# A nanobody against an acyl carrier protein from Campylobacterales

Target acyl carrier protein: MDKENFKLLLKKANFNKRTFSQYLGLKYQSVNSWGNNGRNIPYWVESWLNLYIDNNRCKKIQEMLKDSGICK

Starting nanobody, numbered sequentially along the chain: QVQLQESGGGLVQAGGSLRLSCTYSGQISRILMMGWFRQAPGKERETVATIFWKGGLTQYADAVKGRFTISRDNAKDTVYLEMNSLKPEDTAVYYCASRRLSDGSDEFDNWGQGTQVTVSS

Folding the sequences together gives this model.
Amino acid sequence: MDKENFKLLLKKANFNKRTFSQYLGLKYQSVNSWGNNGRNIPYWVESWLNLYIDNNRCKKIQEMLKDSGICK
Amino acid sequence: QVQLQESGGGLVQAGGSLRLSCTYSGQISRILMMGWFRQAPGKERETVATIFWKGGLTQYADAVKGRFTISRDNAKDTVYLEMNSLKPEDTAVYYCASRRLSDGSDEFDNWGQGTQVTVSS
């Protein structure tokens, strides 16, 4: 995953680098260095962000169905 | 280091249910994820389910989706694998493992001893 895709996934997850680092218990300086000077973005980051985004969409859909009275 | 201890294995009839437990201790602040793996005789070890430490986000092998649930109870320092609708092909030794947040490895690097699950027809 490159820096641009990382920024896009952060935005889709409603994070920035600072809030992402706080949520995961990472140092901001580490997250901010990813993709710079040969420092790769860890492989698990993409997996985590995609799962987080999908989980949030599922929760929103479930809430919408409850509010509509279609599902309990 | 993180220490892992499995329990809850045994013999169960097809269609039955079983819950595996994995208690963990040690330096848990550096855990990225934990998982359950299984190995049947003569087969390679395979991933069953994983759970990310932050957010509790889960992944499952296709063969167990809808039947198995991985979960974590922070109060008991335990990760569970709830197995329902068990089939004879689920027979294996089940292992708990953890993967650390580290620069040098993307592999699960800490493993329990394993617990036998046998599903009879």

Every structure and every verdict on binding here comes from computation, not from experiment.

## The CDR2 face and a CDR3 glycine

The first round pairs F52W with Q59M in the binder's CDR2, and the prediction is that together they disfavor complex formation. In the starting design, which is the first baseline, F52 rests against the target's W44, W48 and L51, while Q59 also leans on L51. The double mutant has no reliably modelled position on the target. Both mutations alter the same hydrophobic patch, so this round alone cannot separate their effects.

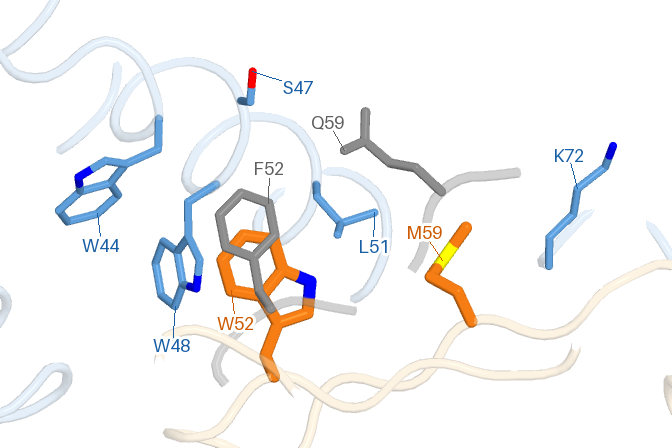
F52W and Q59M beside target W44, S47, W48, L51 and K72, with old side chains in gray, new ones in orange and target residues in blue. In every panel, a dashed line is a polar contact in that particular model; a bond that most other predictions lack is treated as absent in the text.

With G104Y in CDR3, the binder is predicted to rank alongside the baseline. Neither the glycine nor the tyrosine keeps up a contact with the target, so the added ring seems to have no partner here. The baseline keeps G104.

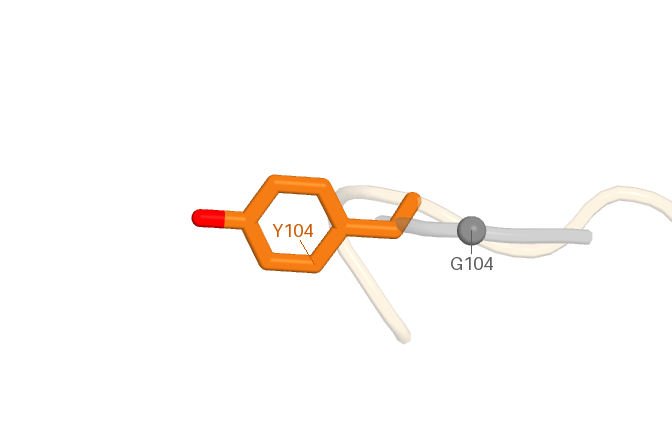
G104Y, with no target residue near enough to be drawn.

With F52W on its own, the binder is expected to hold the target less tightly. The phenylalanine's fit against target W44, W48 and L51 gives way to an uncertain docking, even with Q59 intact. Tryptophan is also aromatic, but its larger double ring may be too much for a space bounded by bulky target side chains. The mutation is dropped.

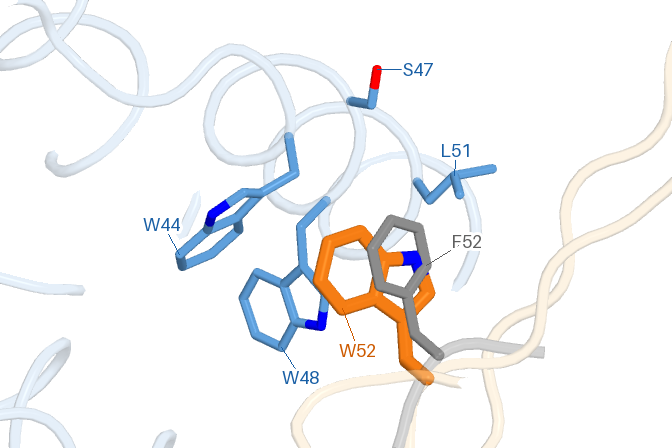
F52W among target W44, S47, W48 and L51.

K54N, also in CDR2, is predicted to disfavor complex formation. The binder's K54 lies against target L24 and uses its backbone to hydrogen-bond with target W48, whereas the asparagine variant cannot be placed with confidence. Lysine's long hydrocarbon stem can cover a leucine in a way that a short, polar amide cannot, which may explain the loss. K54 stays.

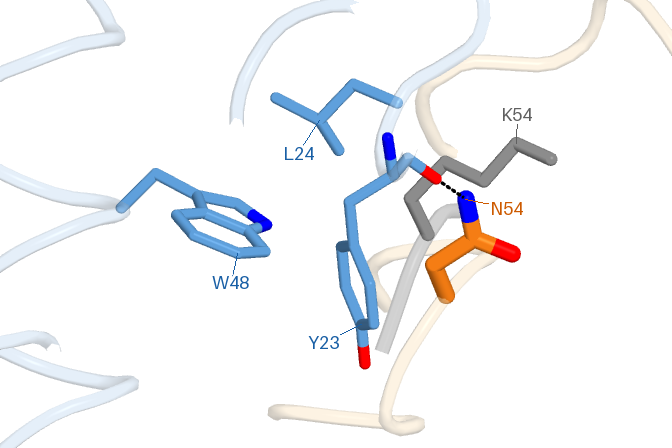
K54N near target Y23, L24 and W48.

## CDR1 and the target's W44

With L32Y, the binder falls below the baseline in predicted binding. L32 in CDR1 sits against target W44, and with tyrosine there the model finds no dependable arrangement of the complex. Either the rigid ring or its polar hydroxyl could be at fault.

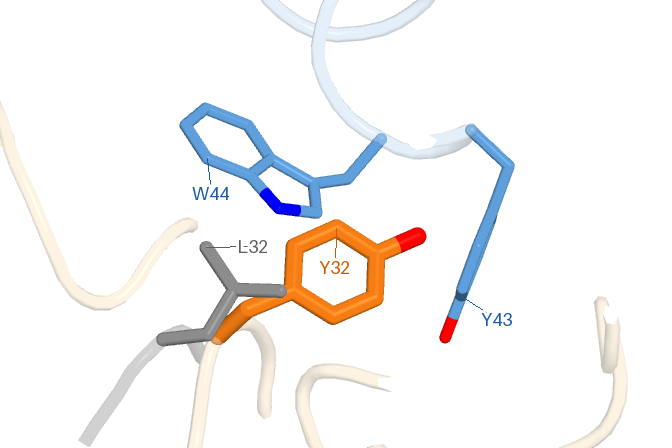
L32Y beside target Y43 and W44.

With L32F, the modelled binder appears to grip the target less tightly. Again the leucine's contact with target W44 is replaced by an unsettled complex. Phenylalanine has no hydroxyl, so the simplest reading of both rounds is that an aromatic ring fits this spot less well than a smaller, branched side chain. L32 is retained.

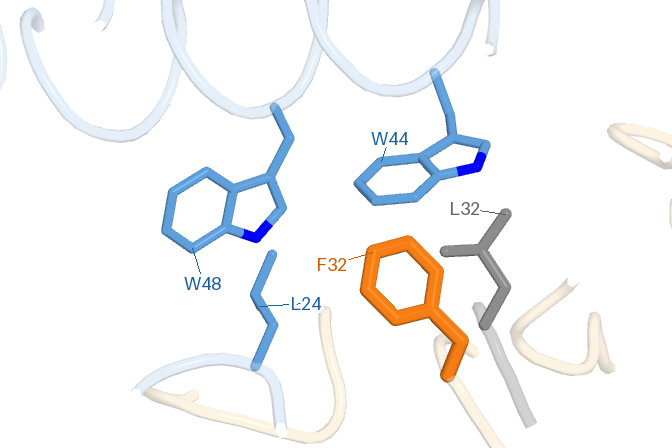
L32F with target L24, W44 and W48.

## Around the target's L26 and Y43

G55T in CDR2 and L101Y in CDR3 together likely disfavor complex formation, according to the model. In the baseline, G55 only grazes target Y23 and L101 nestles against target L26. The mutant's placement is uncertain. Threonine could strain a turn that relies on glycine's flexibility, or tyrosine could crowd L26, but neither is tested alone and neither is kept.

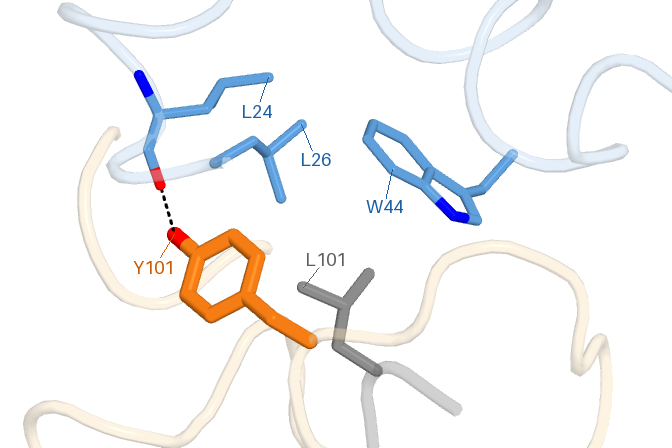
L101Y near target L24, L26 and W44.

With R99Q in CDR3, the binder is expected to rank above the baseline. The arginine merely brushes target W44, while the glutamine forms a hydrogen bond with target Y43. A shorter, neutral side chain plausibly brings its polar tip to a more useful place. Q99 becomes part of the baseline.

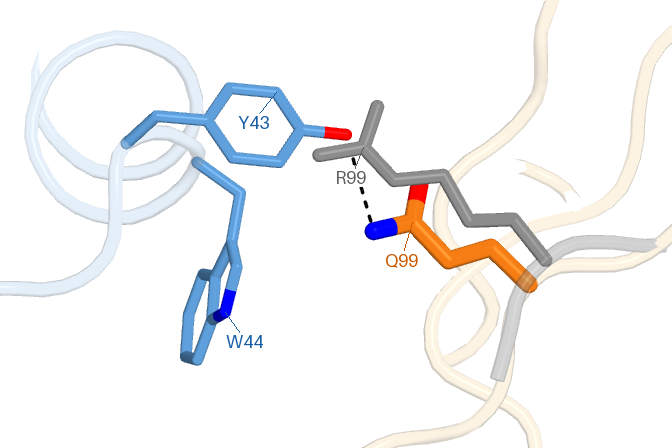
R99Q beside target Y43 and W44.

With M33L in CDR1 and Q99F in CDR3, predicted binding is much weaker. M33 has only a faint contact with target Y43, Q99 has its hydrogen bond to the same residue, and the double mutant settles into no trustworthy complex. Phenylalanine cannot make that bond, and leucine is less pliable than methionine. The blame cannot be divided between them, and both are discarded.

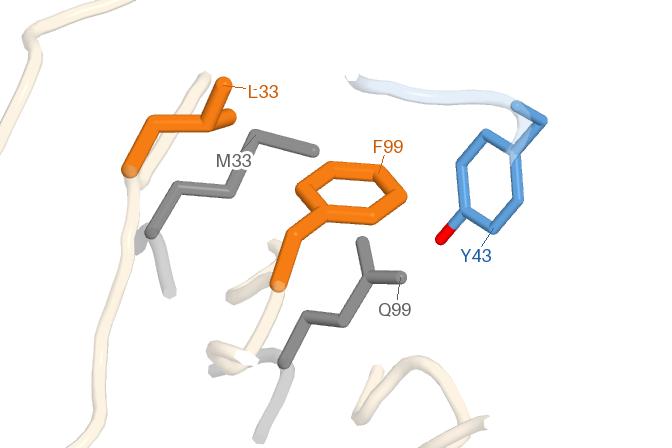
Q99F and M33L next to target Y43.

L101V is predicted to disfavor complex formation strongly. In the current baseline, the binder's L101 reaches both L26 and W44 of the target, but with valine the docking becomes doubtful. Valine is just as nonpolar in character, yet it is a carbon shorter and branches next to the backbone, so it probably cannot span these residues. L101 stays.

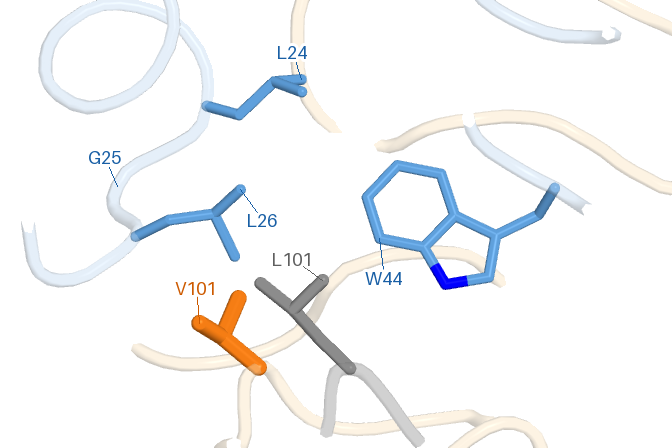
L101V among target L24, G25, L26 and W44.

## CDR3 and the target's P42 to W44 segment

With M33R, the binder moves above the baseline in predicted binding. The mutated residue itself does little at the interface, trading a slight touch on target Y43 for a slight touch on W44. The larger changes are in CDR3. The binder's D103 now lies against target S30, and its D106 hydrogen-bonds to the backbone of target Y43 and W44, while the bond from Q99 to Y43 is lost.

Aspartate is a good acceptor for exposed backbone amides, and the arginine may help indirectly by positioning the loop that carries it. R33 is carried forward.

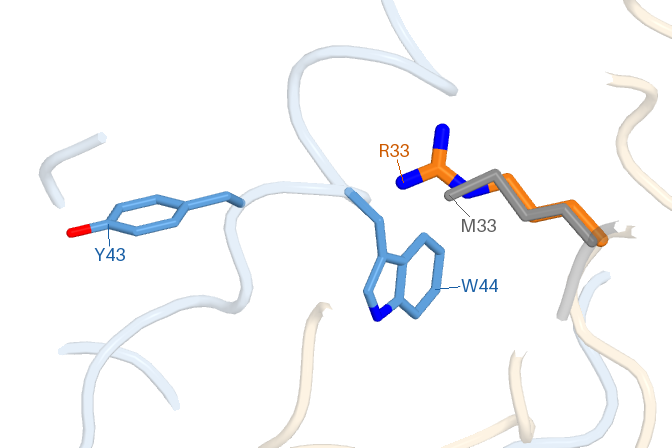
M33R beside target Y43 and W44.

With G104Y, now made alongside Q99 and R33, the binder appears in the model to bind more tightly. Glycine and tyrosine alike only skim target P42, so direct contacts do not explain the gain. Replacing glycine may stiffen CDR3 in a useful shape. The same mutation made little difference in the starting design, which suggests that its value depends on its surroundings. Y104 joins the baseline.

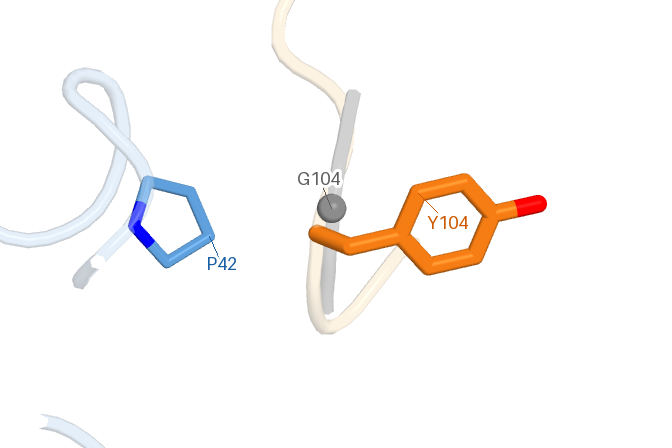
G104Y near target P42.

Q99W is expected to weigh heavily against complex formation. The glutamine by now only brushes target W44, and the tryptophan makes no lasting contact at all. Elsewhere in CDR3, L101 loses its packing against target G25, D103 against W34 and D106 against P42, although D106 gains a contact with W44. The bulky ring probably displaces the loop, showing how a residue with little contact of its own can still matter. Q99 remains.

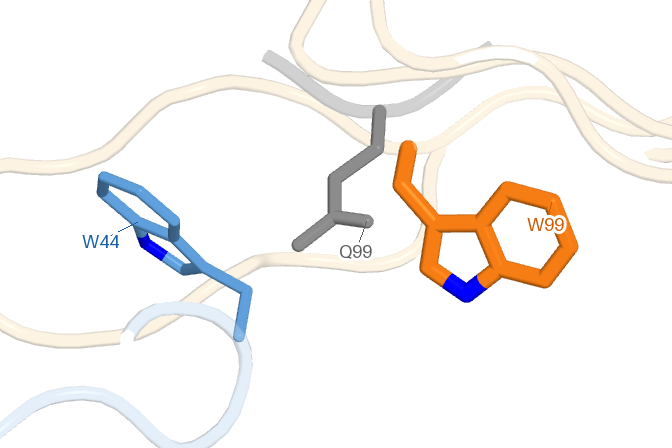
Q99W beside target W44.

## CDR2 and CDR3 across the site

With F52V, the binder ranks far below the baseline in predicted binding. The ring that lies against target W44, W48 and L51 is gone, and no convincing complex emerges. Valine likely leaves much of this patch uncovered. Since tryptophan also fares worse, the position seems to need a particular size and shape as well as hydrophobicity. F52 is kept.

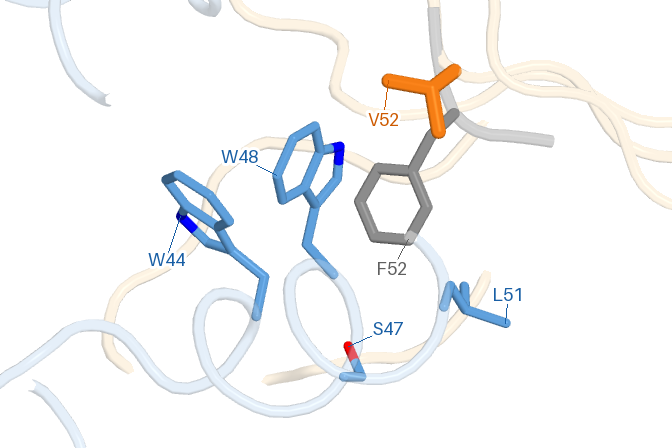
F52V among target W44, S47, W48 and L51.

With W53M in CDR2 and E107K in CDR3, the binder is predicted to hold the target more tightly. Neither position has a persistent target contact before or after. The only contact change is that the binder's K54 stops packing against target W48, which does not account for an improvement. A change in loop shape or overall charge could be responsible, but neither mutation can be credited alone. Both enter the baseline.

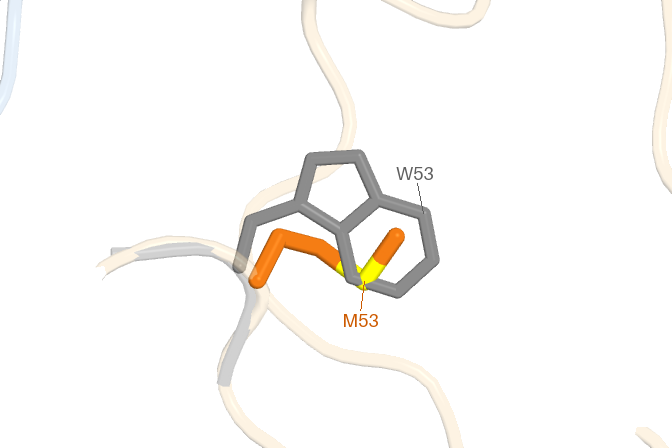
W53M, with no target residue within drawing range.

D103Y in CDR3 is computed to disfavor complex formation. The aspartate lies against target S30 and W34, hydrogen-bonds to S30, and bonds through its own backbone to W34. Tyrosine preserves the packing and the backbone bond, adds contact with target L26, and hydrogen-bonds to the backbone of target K27. However, the bond to S30 disappears, and the binder's L101 loses its contact with target G25. The new contacts apparently do not repay those losses, and D103 stays.

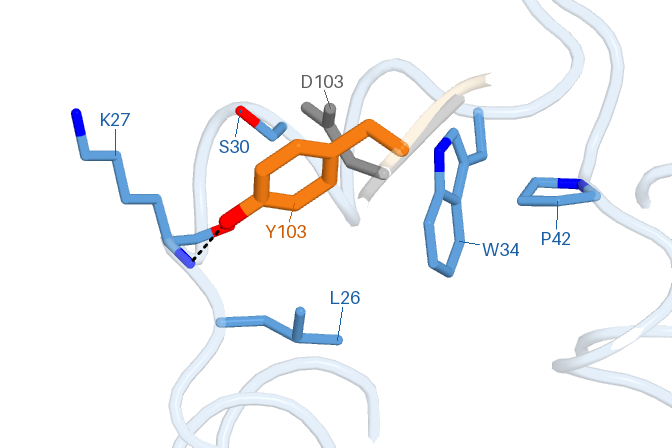
D103Y with target L26, K27, S30, W34 and P42.

## What the target asks of a binder

The best design carries M33R, W53M, R99Q, G104Y and E107K. Its predicted binding is far better than that of the start, and its interface is modelled with confidence.

Final nanobody: QVQLQESGGGLVQAGGSLRLSCTYSGQISRILRMGWFRQAPGKERETVATIFMKGGLTQYADAVKGRFTISRDNAKDTVYLEMNSLKPEDTAVYYCASQRLSDYSDKFDNWGQGTQVTVSS

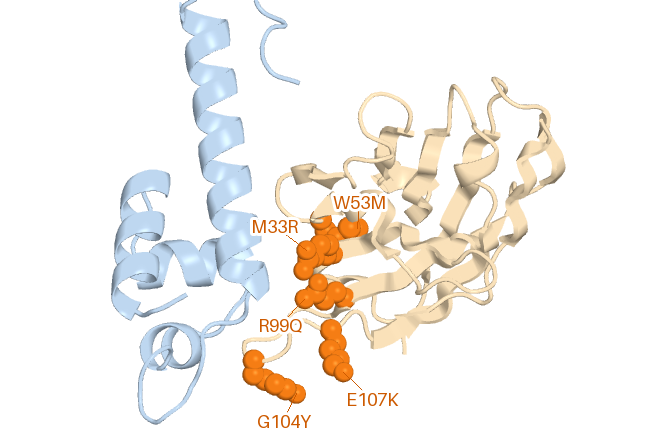
The final complex, with the target in pale blue, the binder in pale orange and the side chains that differ from the start as orange spheres.

The predictions favor a closely fitted hydrophobic core. The binder's F52 covers target W44, S47, W48 and L51, with L32 against W44 and L101 against G25, L26 and W44. Phenylalanine and these leucines outrank every replacement tried. The long K54 side chain lies along target Y23 and L24, while its backbone bonds to W48. The binder's L57 extends the patch over W48, L51, Y52 and N55, and its Q59 meets L51, though L57 is never varied and Q59 never alone.

Beside that core, the predictions favor small polar residues in CDR3. The binder's D103 engages target S30 and W34, the backbone of S102 bonds to W44, and D106 bonds to the backbone of Y43 and W44. Glutamine at 99, arginine at 33, tyrosine at 104 and the M53 and K107 pair are favored despite little direct contact in the final design, perhaps because they support the loops.

The changes to avoid, by these predictions, are aromatic rings at binder positions 32 and 103, tryptophan at 52 or 99, valine at 52 or 101, and asparagine at 54. The modelled target favors a binder that keeps its hydrophobic contacts at their original size and refines the residues around them.